Designing a minibinder against a CHAD domain-containing protein from Chromatiales

Target sequence: MEPLTSSTLESLFNHGSRWLANLRRAKSARKRESVKALRQVILAARETAVYIRKLNDSDERDHDIERHLSLLWTEPGFCLEDLELKKLAKRCQIKGKHWADPGHYERSNIWQGKCWWN

Starting binder sequence: NSSSSSSSFSRSRAELLEDILIIILAIYEILRAMGIPPSPELADNLLEAADYADELYSRLRRSSGGELSEEIVELYEEAKEAAREIRRERAQ

The predicted pose of the binder on its target:
């Protein structure tokens, strides 16, 4: 368990949320799109962190949650593309595809003693 | 059986690293697109997250024998550059 990871992410989420509140008061042609994209990325990352913690505790995958994570990462991909942040948008879309078919190629070596990372 | 525990940790760390990097870049790049600098508190949090990402990246590189996906490496380099920009703007 990595307490620093959880604490750092929670602090980032909290400050990001405060920044979102301040951005809502700004007058900008792209404000609503920017707030939406940031909110969606934060939500996707938060739910992923929650799931990874559950996965580490139980060592058992939940395919319904993974399908949900796929949708959560796909939506900010579209929003970021509209903001012309194409590279970041592609990365979010790739994460969505990953959770729809999660790294099962990594799990194709189910006996973890034969993981390619060793 | 350490291989099972070690493999599970590596996958979890890779997912956390990627997500941390995406959040850092999303916050930084969105603020830049709007022309709004991060607050001092947000800048500190972004730098702290970047430092943690750097530590996690180093550990993953060692455990994978230096083989990380090109996507993670590119994300890491971009987040590292964003962190340098944040430090530069704050220093002077």
């Amino acid at each position: 368990m990595e307490p620093l990871t959880s604490s750092t992410l929670e602090s980032l989420f909290n400050h990001g949320s405060r920044w979102l509140a301040n951005l809502r008061r700004a007058k900008s042609a792209r404000k609503r799109e920017s707030v939406k994209a940031l909110r969606q990325v934060i939500l996707a990352a938060r739910e992923t962190a929650v799931y990874i913690r559950k996965l580490n505790d139980s060592d058992e995958r939940d395919h319904d949650i993974e399908r949900h994570l796929s949708l959560l990462w796909t939506e900010p991909g579209f929003c970021l593309e509209d903001l012309e942040l194409k590279k970041l948008a592609k990365r979010c879309q790739i994460k969505g595809k990953h959770w729809a078919d999660p790294g099962h190629y990594e799990r194709s070596n189910i006996w973890q003693g034969k993981c390619w990372w060793n | 059986n350490s291989s099972s525990s070690s493999s599970s940790f590596s996958r979890s760390r890779a997912e956390l690293l990627e997500d941390i990097l995406i959040i850092i870049l999303a916050i930084y790049e969105i603020l830049r697109a709007m022309g709004i600098p991060p607050s001092p508190e947000l800048a500190d949090n972004l730098l702290e997250a970047a430092d943690y990402a750097d530590e996690l990246y180093s550990r993953l590189r060692r455990s994978s024998g230096g083989e990380l996906s090109e996507e993670i490496v590119e994300l890491y380099e971009e987040a590292k550059e964003a962190a340098r920009e944040i430090r530069r703007e704050r220093a002077q």

All structures and binding effects described here are predicted by computer, not measured in a laboratory.

1. Glu18Asp/Ser39Thr/Glu78Gln scores level with the starting design, which remains the parent sequence. In the binder's first helix, Asp18 keeps the salt bridge to target Lys95 and adds one to Arg91. In the third helix, the uncharged Gln78 gives up salt bridges to target Lys87 and Arg91, while Thr39, in a loop, only grazes target Trp19. Gains and losses may cancel.

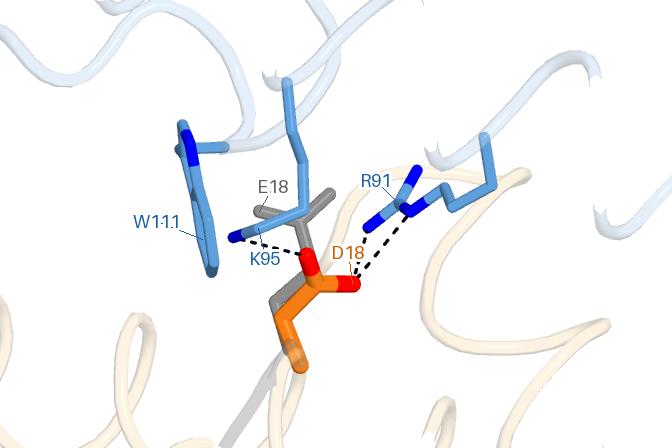
Glu18Asp near target Arg91, Lys95 and Trp111, with the old side chain gray, the new one orange and target residues blue. These views use one predicted model apiece and draw its polar contacts as dashes; some don't hold up in repeat predictions, and the text doesn't count them.

2. With Leu16Gln/Asp19His/Leu42Met, predicted affinity is essentially unchanged, and the parent stays. Binder Gln16 loses packing against target Leu9 but hydrogen-bonds to Thr5. His19 exchanges the salt bridge to target Lys95 for a hydrogen bond and rests against Thr48. Met42, in the second helix, covers target Trp19 as leucine does.

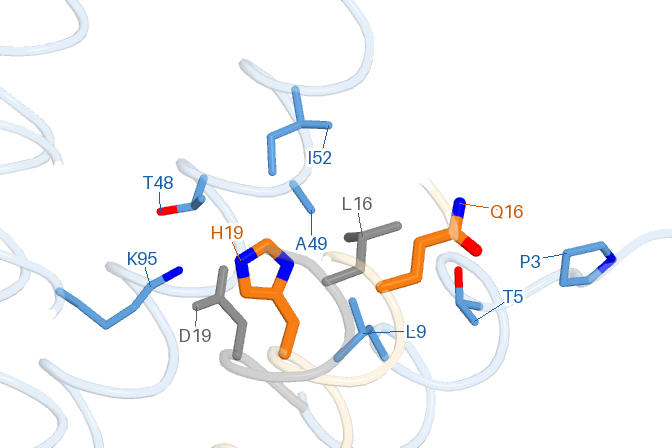
Asp19His and Leu16Gln with target Thr5, Leu9, Thr48 and Lys95.

3. Ile23Phe/Glu29Tyr comes out behind in the prediction and is dropped. The variant has no reliable binding pose, so its contacts cannot be read. In the parent's first helix, Ile23 nestles among target Leu12, Phe13 and Ala45, and Glu29 lies against Leu85. A rigid ring may be too bulky at position 23, though either substitution could be responsible.

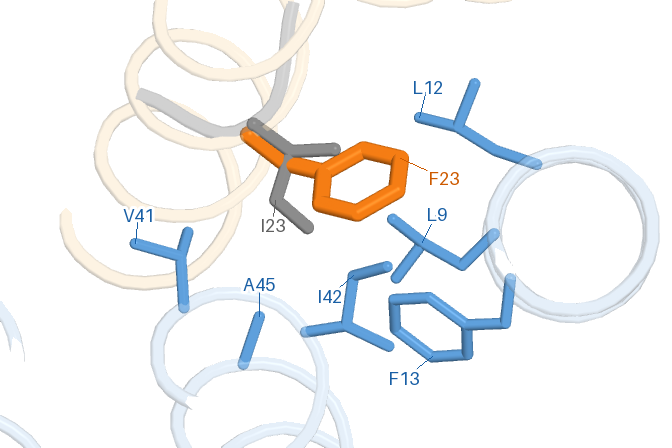
Ile23Phe laid onto the earlier design's pose, among target Leu12, Phe13, Val41 and Ala45.

4. Pro37Ile/Leu42Met/Glu74Asp is predicted to be harmless but no help, so the parent is retained. Binder Asp74, in the third helix, pairs with target Lys87 as well as Arg91. Met42 adds contact with target Asn22, and the loop residue Ile37 loses proline's faint touch on Trp19. Extra contacts do not necessarily improve a design.

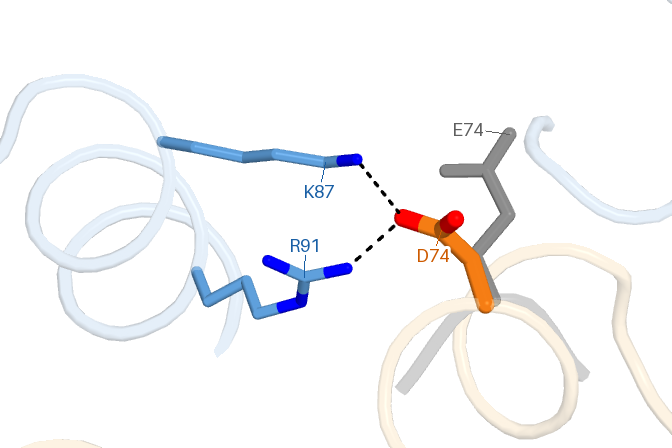
Glu74Asp beside target Lys87 and Arg91.

5. Ile22Val/Glu74Asp scores below the parent and is discarded. The model cannot place this variant with confidence. Because Asp74 is tolerated in trial 4, suspicion falls on Val22. The binder's Ile22 packs against target Trp73 and Lys95, and a side chain one carbon smaller may fill that space poorly.

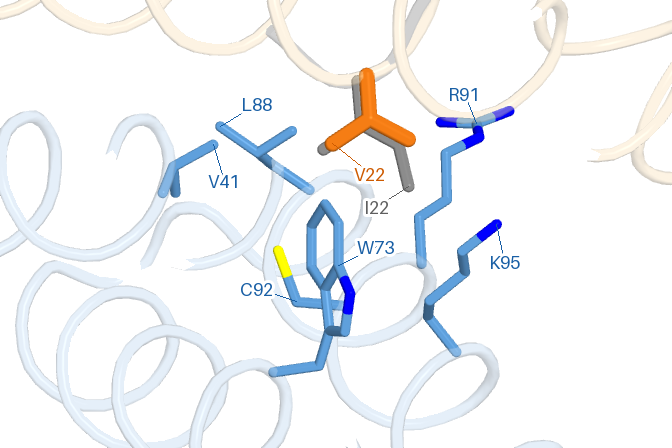
Ile22Val near target Trp73, Leu88, Arg91 and Lys95.

6. Ser10Ile/Asp19Leu comes out far ahead in the prediction and becomes the parent sequence. Binder position 10 has no lasting target contact before or after. Position 19 gives up its salt bridge to target Lys95 and instead packs against Ala45, Thr48, Ala49 and Trp73. Burying a carboxylate in such largely nonpolar surroundings is costly, whereas burying leucine is favorable. Leu19 is therefore the likely source of the gain, although it is not tested alone.

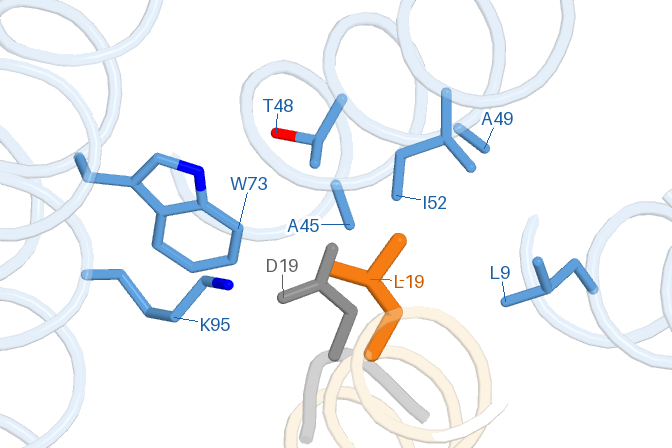
Asp19Leu among target Ala45, Thr48, Ala49, Trp73 and Lys95.

7. Predicted affinity increases with Ser8Arg/Leu56Phe, and both substitutions are carried forward. Near the start of the binder's first helix, Ser8 makes no stable contact, but the long, positive Arg8 reaches target Asp59 and forms a salt bridge. Phe56, in the second helix, only brushes target Thr5, as leucine does. The new charge pair is the more visible explanation.

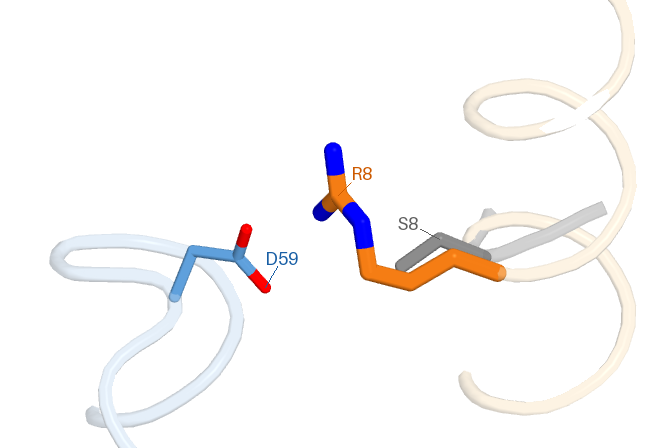
Ser8Arg beside target Asp59.

8. Ile23Leu/Ile27Phe/Glu67Arg scores above the parent and replaces it. Binder Leu23 keeps isoleucine's packing against target Leu12, Phe13, Ile42 and Ala45, but loses Val41. One turn along the helix, Phe27 extends beyond target Leu38 to Gly16 and Ile42. Glycine has no side chain, so the ring plausibly fills space left open there. The loop residue Arg67 stays clear of the target, and the individual contributions are unresolved.

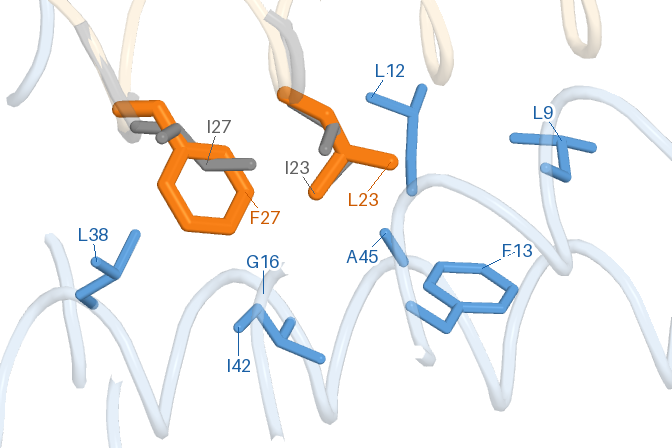
Ile23Leu and Ile27Phe against target Leu12, Phe13, Gly16, Leu38, Ile42 and Ala45.

9. Glu15Asp/Ile22Met leaves predicted affinity about where it is, and is not kept. The binder's shorter Asp15 loses glutamate's salt bridge to target Lys95 and hydrogen bond to His98, and hardly reaches Ile52. Met22 stays on target Trp73 and trades Lys95 for Arg91 and Cys92. Either both are tolerated, or one offsets the other.

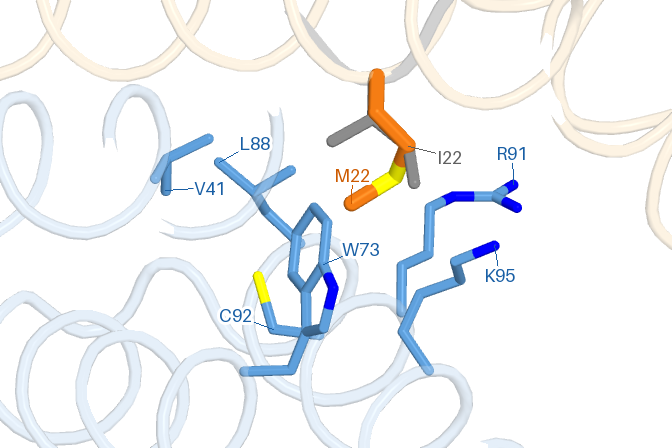
Ile22Met near target Trp73, Arg91, Cys92 and Lys95.

10. Leu19Tyr/Ala49Gln/Ser69Ile scores far below the parent and is set aside. Binder Tyr19 leaves target Ala45 and Ala49, lying toward Ile52 and Lys95 and hydrogen-bonding to Trp99. Gln49, in the second helix, touches target Thr8 as well as Leu12, and the loop residue Ile69 meets Ile110. The whole pose shifts, and the salt bridges from binder Arg11 to target Glu106 and binder Glu15 to target Lys95 break. Larger side chains at 19 and 49 may be forcing the binder out of place.

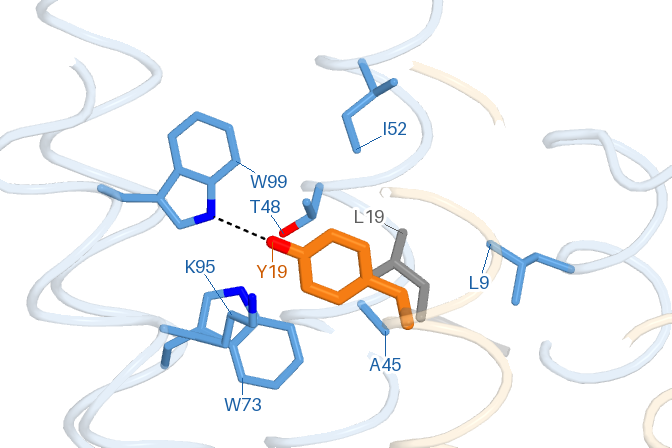
Leu19Tyr with target Ala45, Thr48, Ile52, Trp73, Lys95 and Trp99.

11. Arg11Gly/Leu16Val/Met34Val is predicted to be harmful, and the parent stands. Each substitution shortens a side chain in the binder's first helix. Gly11 loses the salt bridge to target Glu106, Val16 no longer reaches Met1, and Val34 touches Lys31 in place of Trp19, Ser34 and Val35. Glycine and valine also favor helices less than the residues they replace. The cost may be shared.

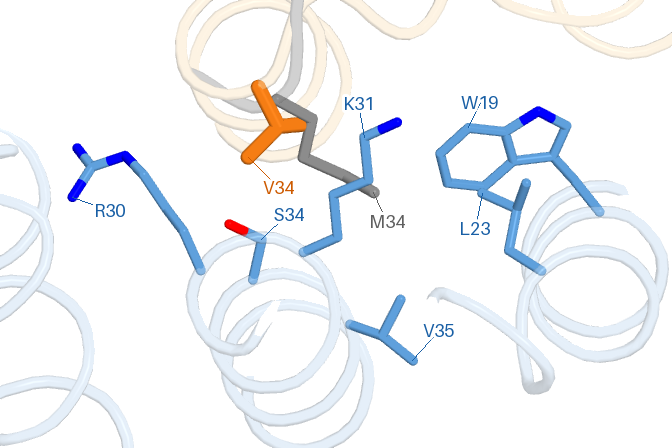
Met34Val near target Trp19, Lys31, Ser34 and Val35.

12. Predicted affinity decreases sharply with Leu19Phe/Leu31Met, which is rejected. Binder Met31 packs against target Trp19 just as leucine does. Phe19 keeps target Thr48 and Trp73 but, like tyrosine, leaves Ala45 and Ala49 for Ile52. The binder's Leu16, Ile20 and Ala49 also lose packing. Since phenylalanine lacks tyrosine's hydroxyl, the ring itself seems the likely problem.

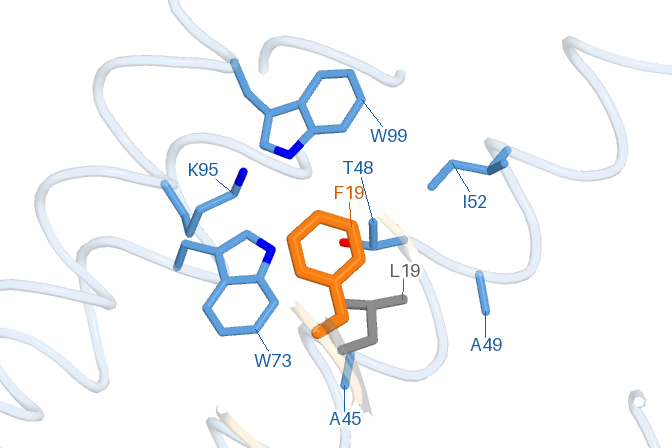
Leu19Phe among target Ala45, Thr48, Ala49, Ile52 and Trp73.

13. Leu19Phe/Leu23Ile comes out far behind in the prediction, leaving the parent in place. Binder Phe19 again misses target Ala45 and Ala49, and here extends to Lys95 and Trp99, while binder Glu15 loses its salt bridge to Lys95. Ile23 loses target Ile42, but isoleucine serves at this position in earlier parents. The recurring large loss with different companion substitutions points to phenylalanine fitting leucine's pocket poorly.

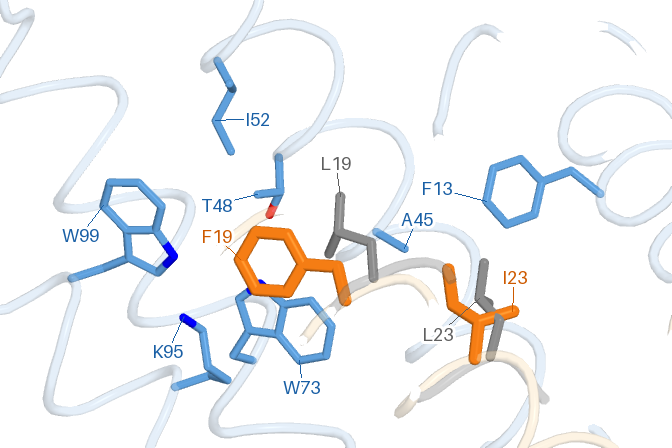
Leu19Phe and Leu23Ile with target Phe13, Ala45, Thr48, Trp73, Lys95 and Trp99.

14. Leu16Phe/Glu78Lys scores about the same as the parent and is not adopted. Binder Phe16 keeps target Met1, Thr5 and Ile52 and spreads onto Leu9, Ala49 and Arg53, so there appears to be room for a ring here. Lys78 brings a positive charge toward target Lys87 and Arg91, losing those salt bridges, and binder Arg11 parts from target Glu106. Broader packing may balance the lost charge pairs.

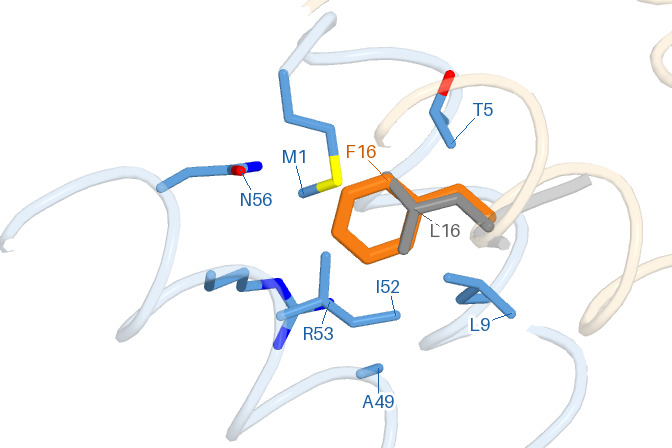
Leu16Phe against target Met1, Thr5, Leu9, Ala49, Ile52 and Arg53.

15. Arg8Lys/Met34Arg makes no real difference to predicted affinity, so the parent carries on. Binder Lys8 preserves the salt bridge to target Asp59, suggesting that either positive residue will do. Arg34 leaves target Trp19 and Val35, but packs against Leu23 and Arg30 and hydrogen-bonds to Ser34 and the backbone of Ala29. A long side chain seems able to find alternative partners at this end of the helix.

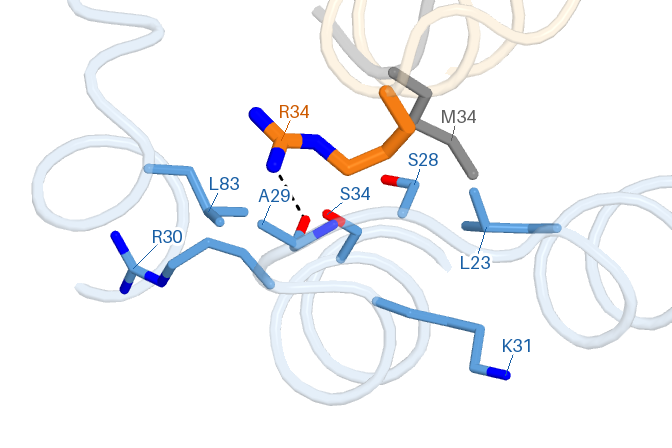
Met34Arg near target Leu23, Ala29, Arg30 and Ser34.

16. Arg8Asp/Phe27Val/Ile36Met scores below the parent and goes no further. Binder Asp8 carries the same charge as target Asp59, and the salt bridge disappears. Val27 loses target Gly16 and Ile42 and scarcely meets Leu38. In the following loop, Met36 loses target Trp19 and only skims Leu23. All three weaken contacts, so none can be singled out, but the result fits the proposed roles of Arg8 and Phe27.

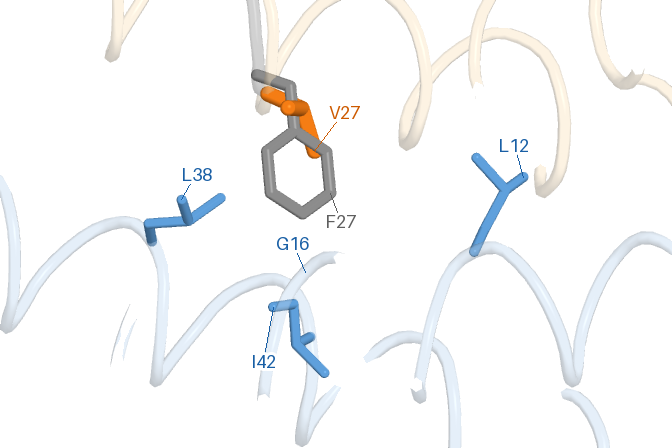
Phe27Val with target Leu12, Gly16, Leu38 and Ile42.

17. Glu41Asp/Tyr52Glu is predicted to be neutral, and the parent is unchanged. In the binder's second helix, Asp41 retains the hydrogen bond to target His15 and the salt bridge to Arg18. Glu52 loses tyrosine's packing on target Leu4, Thr5 and Thr8 and its hydrogen bonds to Thr5. Small packing gains appear elsewhere, but the contacts do not clearly explain why this loss costs so little.

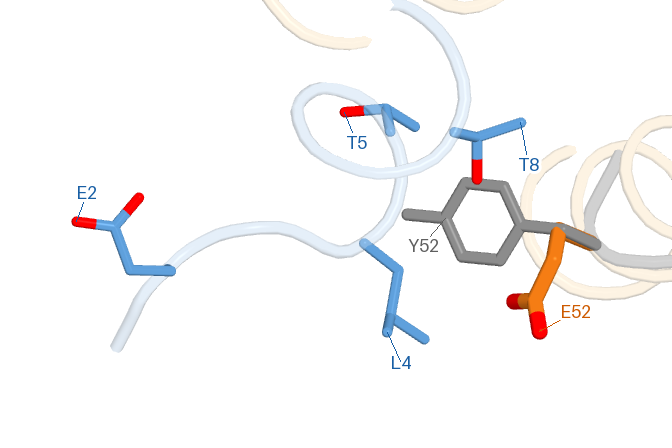
Tyr52Glu near target Glu2, Leu4, Thr5 and Thr8.

18. With Glu41Tyr/Ala49His, predicted affinity decreases, and neither substitution is kept. Binder Tyr41 holds on to target His15 but cannot form the salt bridge to Arg18. His49 stays on target Leu12 and adds packing and a hydrogen bond to the backbone at Thr8, while binder Ile20 loses Thr8 and binder Glu15 loses its salt bridge to target Lys95. As in trial 10, a larger residue at 49 may crowd the interface, though the lost charge at 41 could also matter.

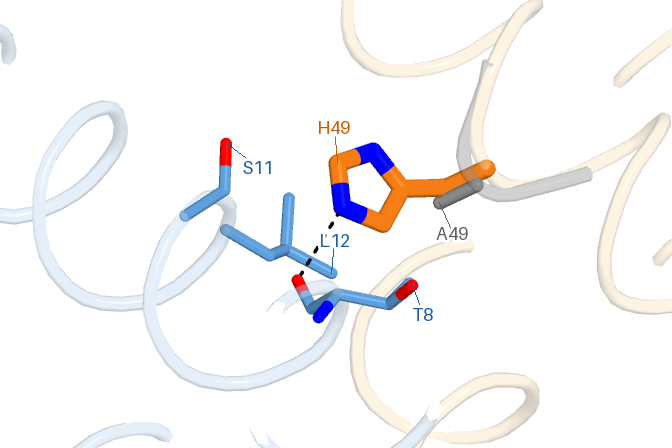
Ala49His beside target Thr8, Ser11 and Leu12.

19. Arg13Tyr/Leu31Met/Ile36Gln comes out even in the prediction and does not replace the parent. Binder Tyr13 loses the salt bridge to target Glu2. Met31 still packs against target Trp19, and Gln36 against Trp19 and Leu23, much like the residues they replace. The tolerance of Met31 here further implicates Phe19 in trial 12.

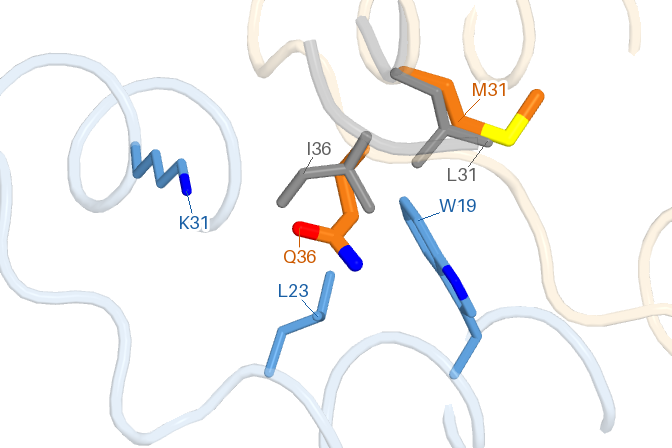
Ile36Gln and Leu31Met near target Trp19, Leu23 and Lys31.

The best design is the parent sequence from trial 8, carrying Ser8Arg/Ser10Ile/Asp19Leu/Ile23Leu/Ile27Phe/Leu56Phe/Glu67Arg. It scores far above the starting design, and its interface is predicted with confidence.

Final binder sequence: NSSSSSSRFIRSRAELLELILILILAFYEILRAMGIPPSPELADNLLEAADYADEFYSRLRRSSGGRLSEEIVELYEEAKEAAREIRRERAQ

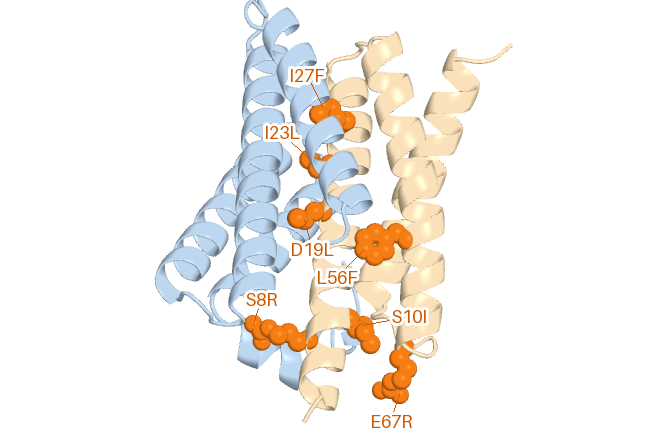
The final complex, with the target pale blue, the binder pale orange and side chains that differ from the start as orange spheres.

For this target, the predictions favor a well-fitted hydrophobic face on the binder's first helix. The strongest evidence is for leucine at position 19, against target Ala45, Thr48, Ala49 and Trp73. Beside it, they favor isoleucine or methionine at 22, leucine or isoleucine at 23, and phenylalanine at 27, over target Gly16, Leu38 and Ile42. Binder Ile30 continues this face, and residues 31, 34, 36 and 42 gather around target Trp19, where side chains of similar length are often tolerated.

Around this core, the predictions favor a positive residue at binder position 8 for target Asp59, an acidic one at 41 for target Arg18, and a small one at 49 against target Leu12. Salt bridges from binder positions 13, 15 and 78, and the contacts of Tyr52, appear more negotiable.

Above all, the predictions argue against aspartate, phenylalanine or tyrosine at binder position 19. More tentatively, since substitutions always come in groups, they disfavor a ring at 23, bulk at 49, an acid at 8, glycine at 11, and valine at 22, 27 or 34.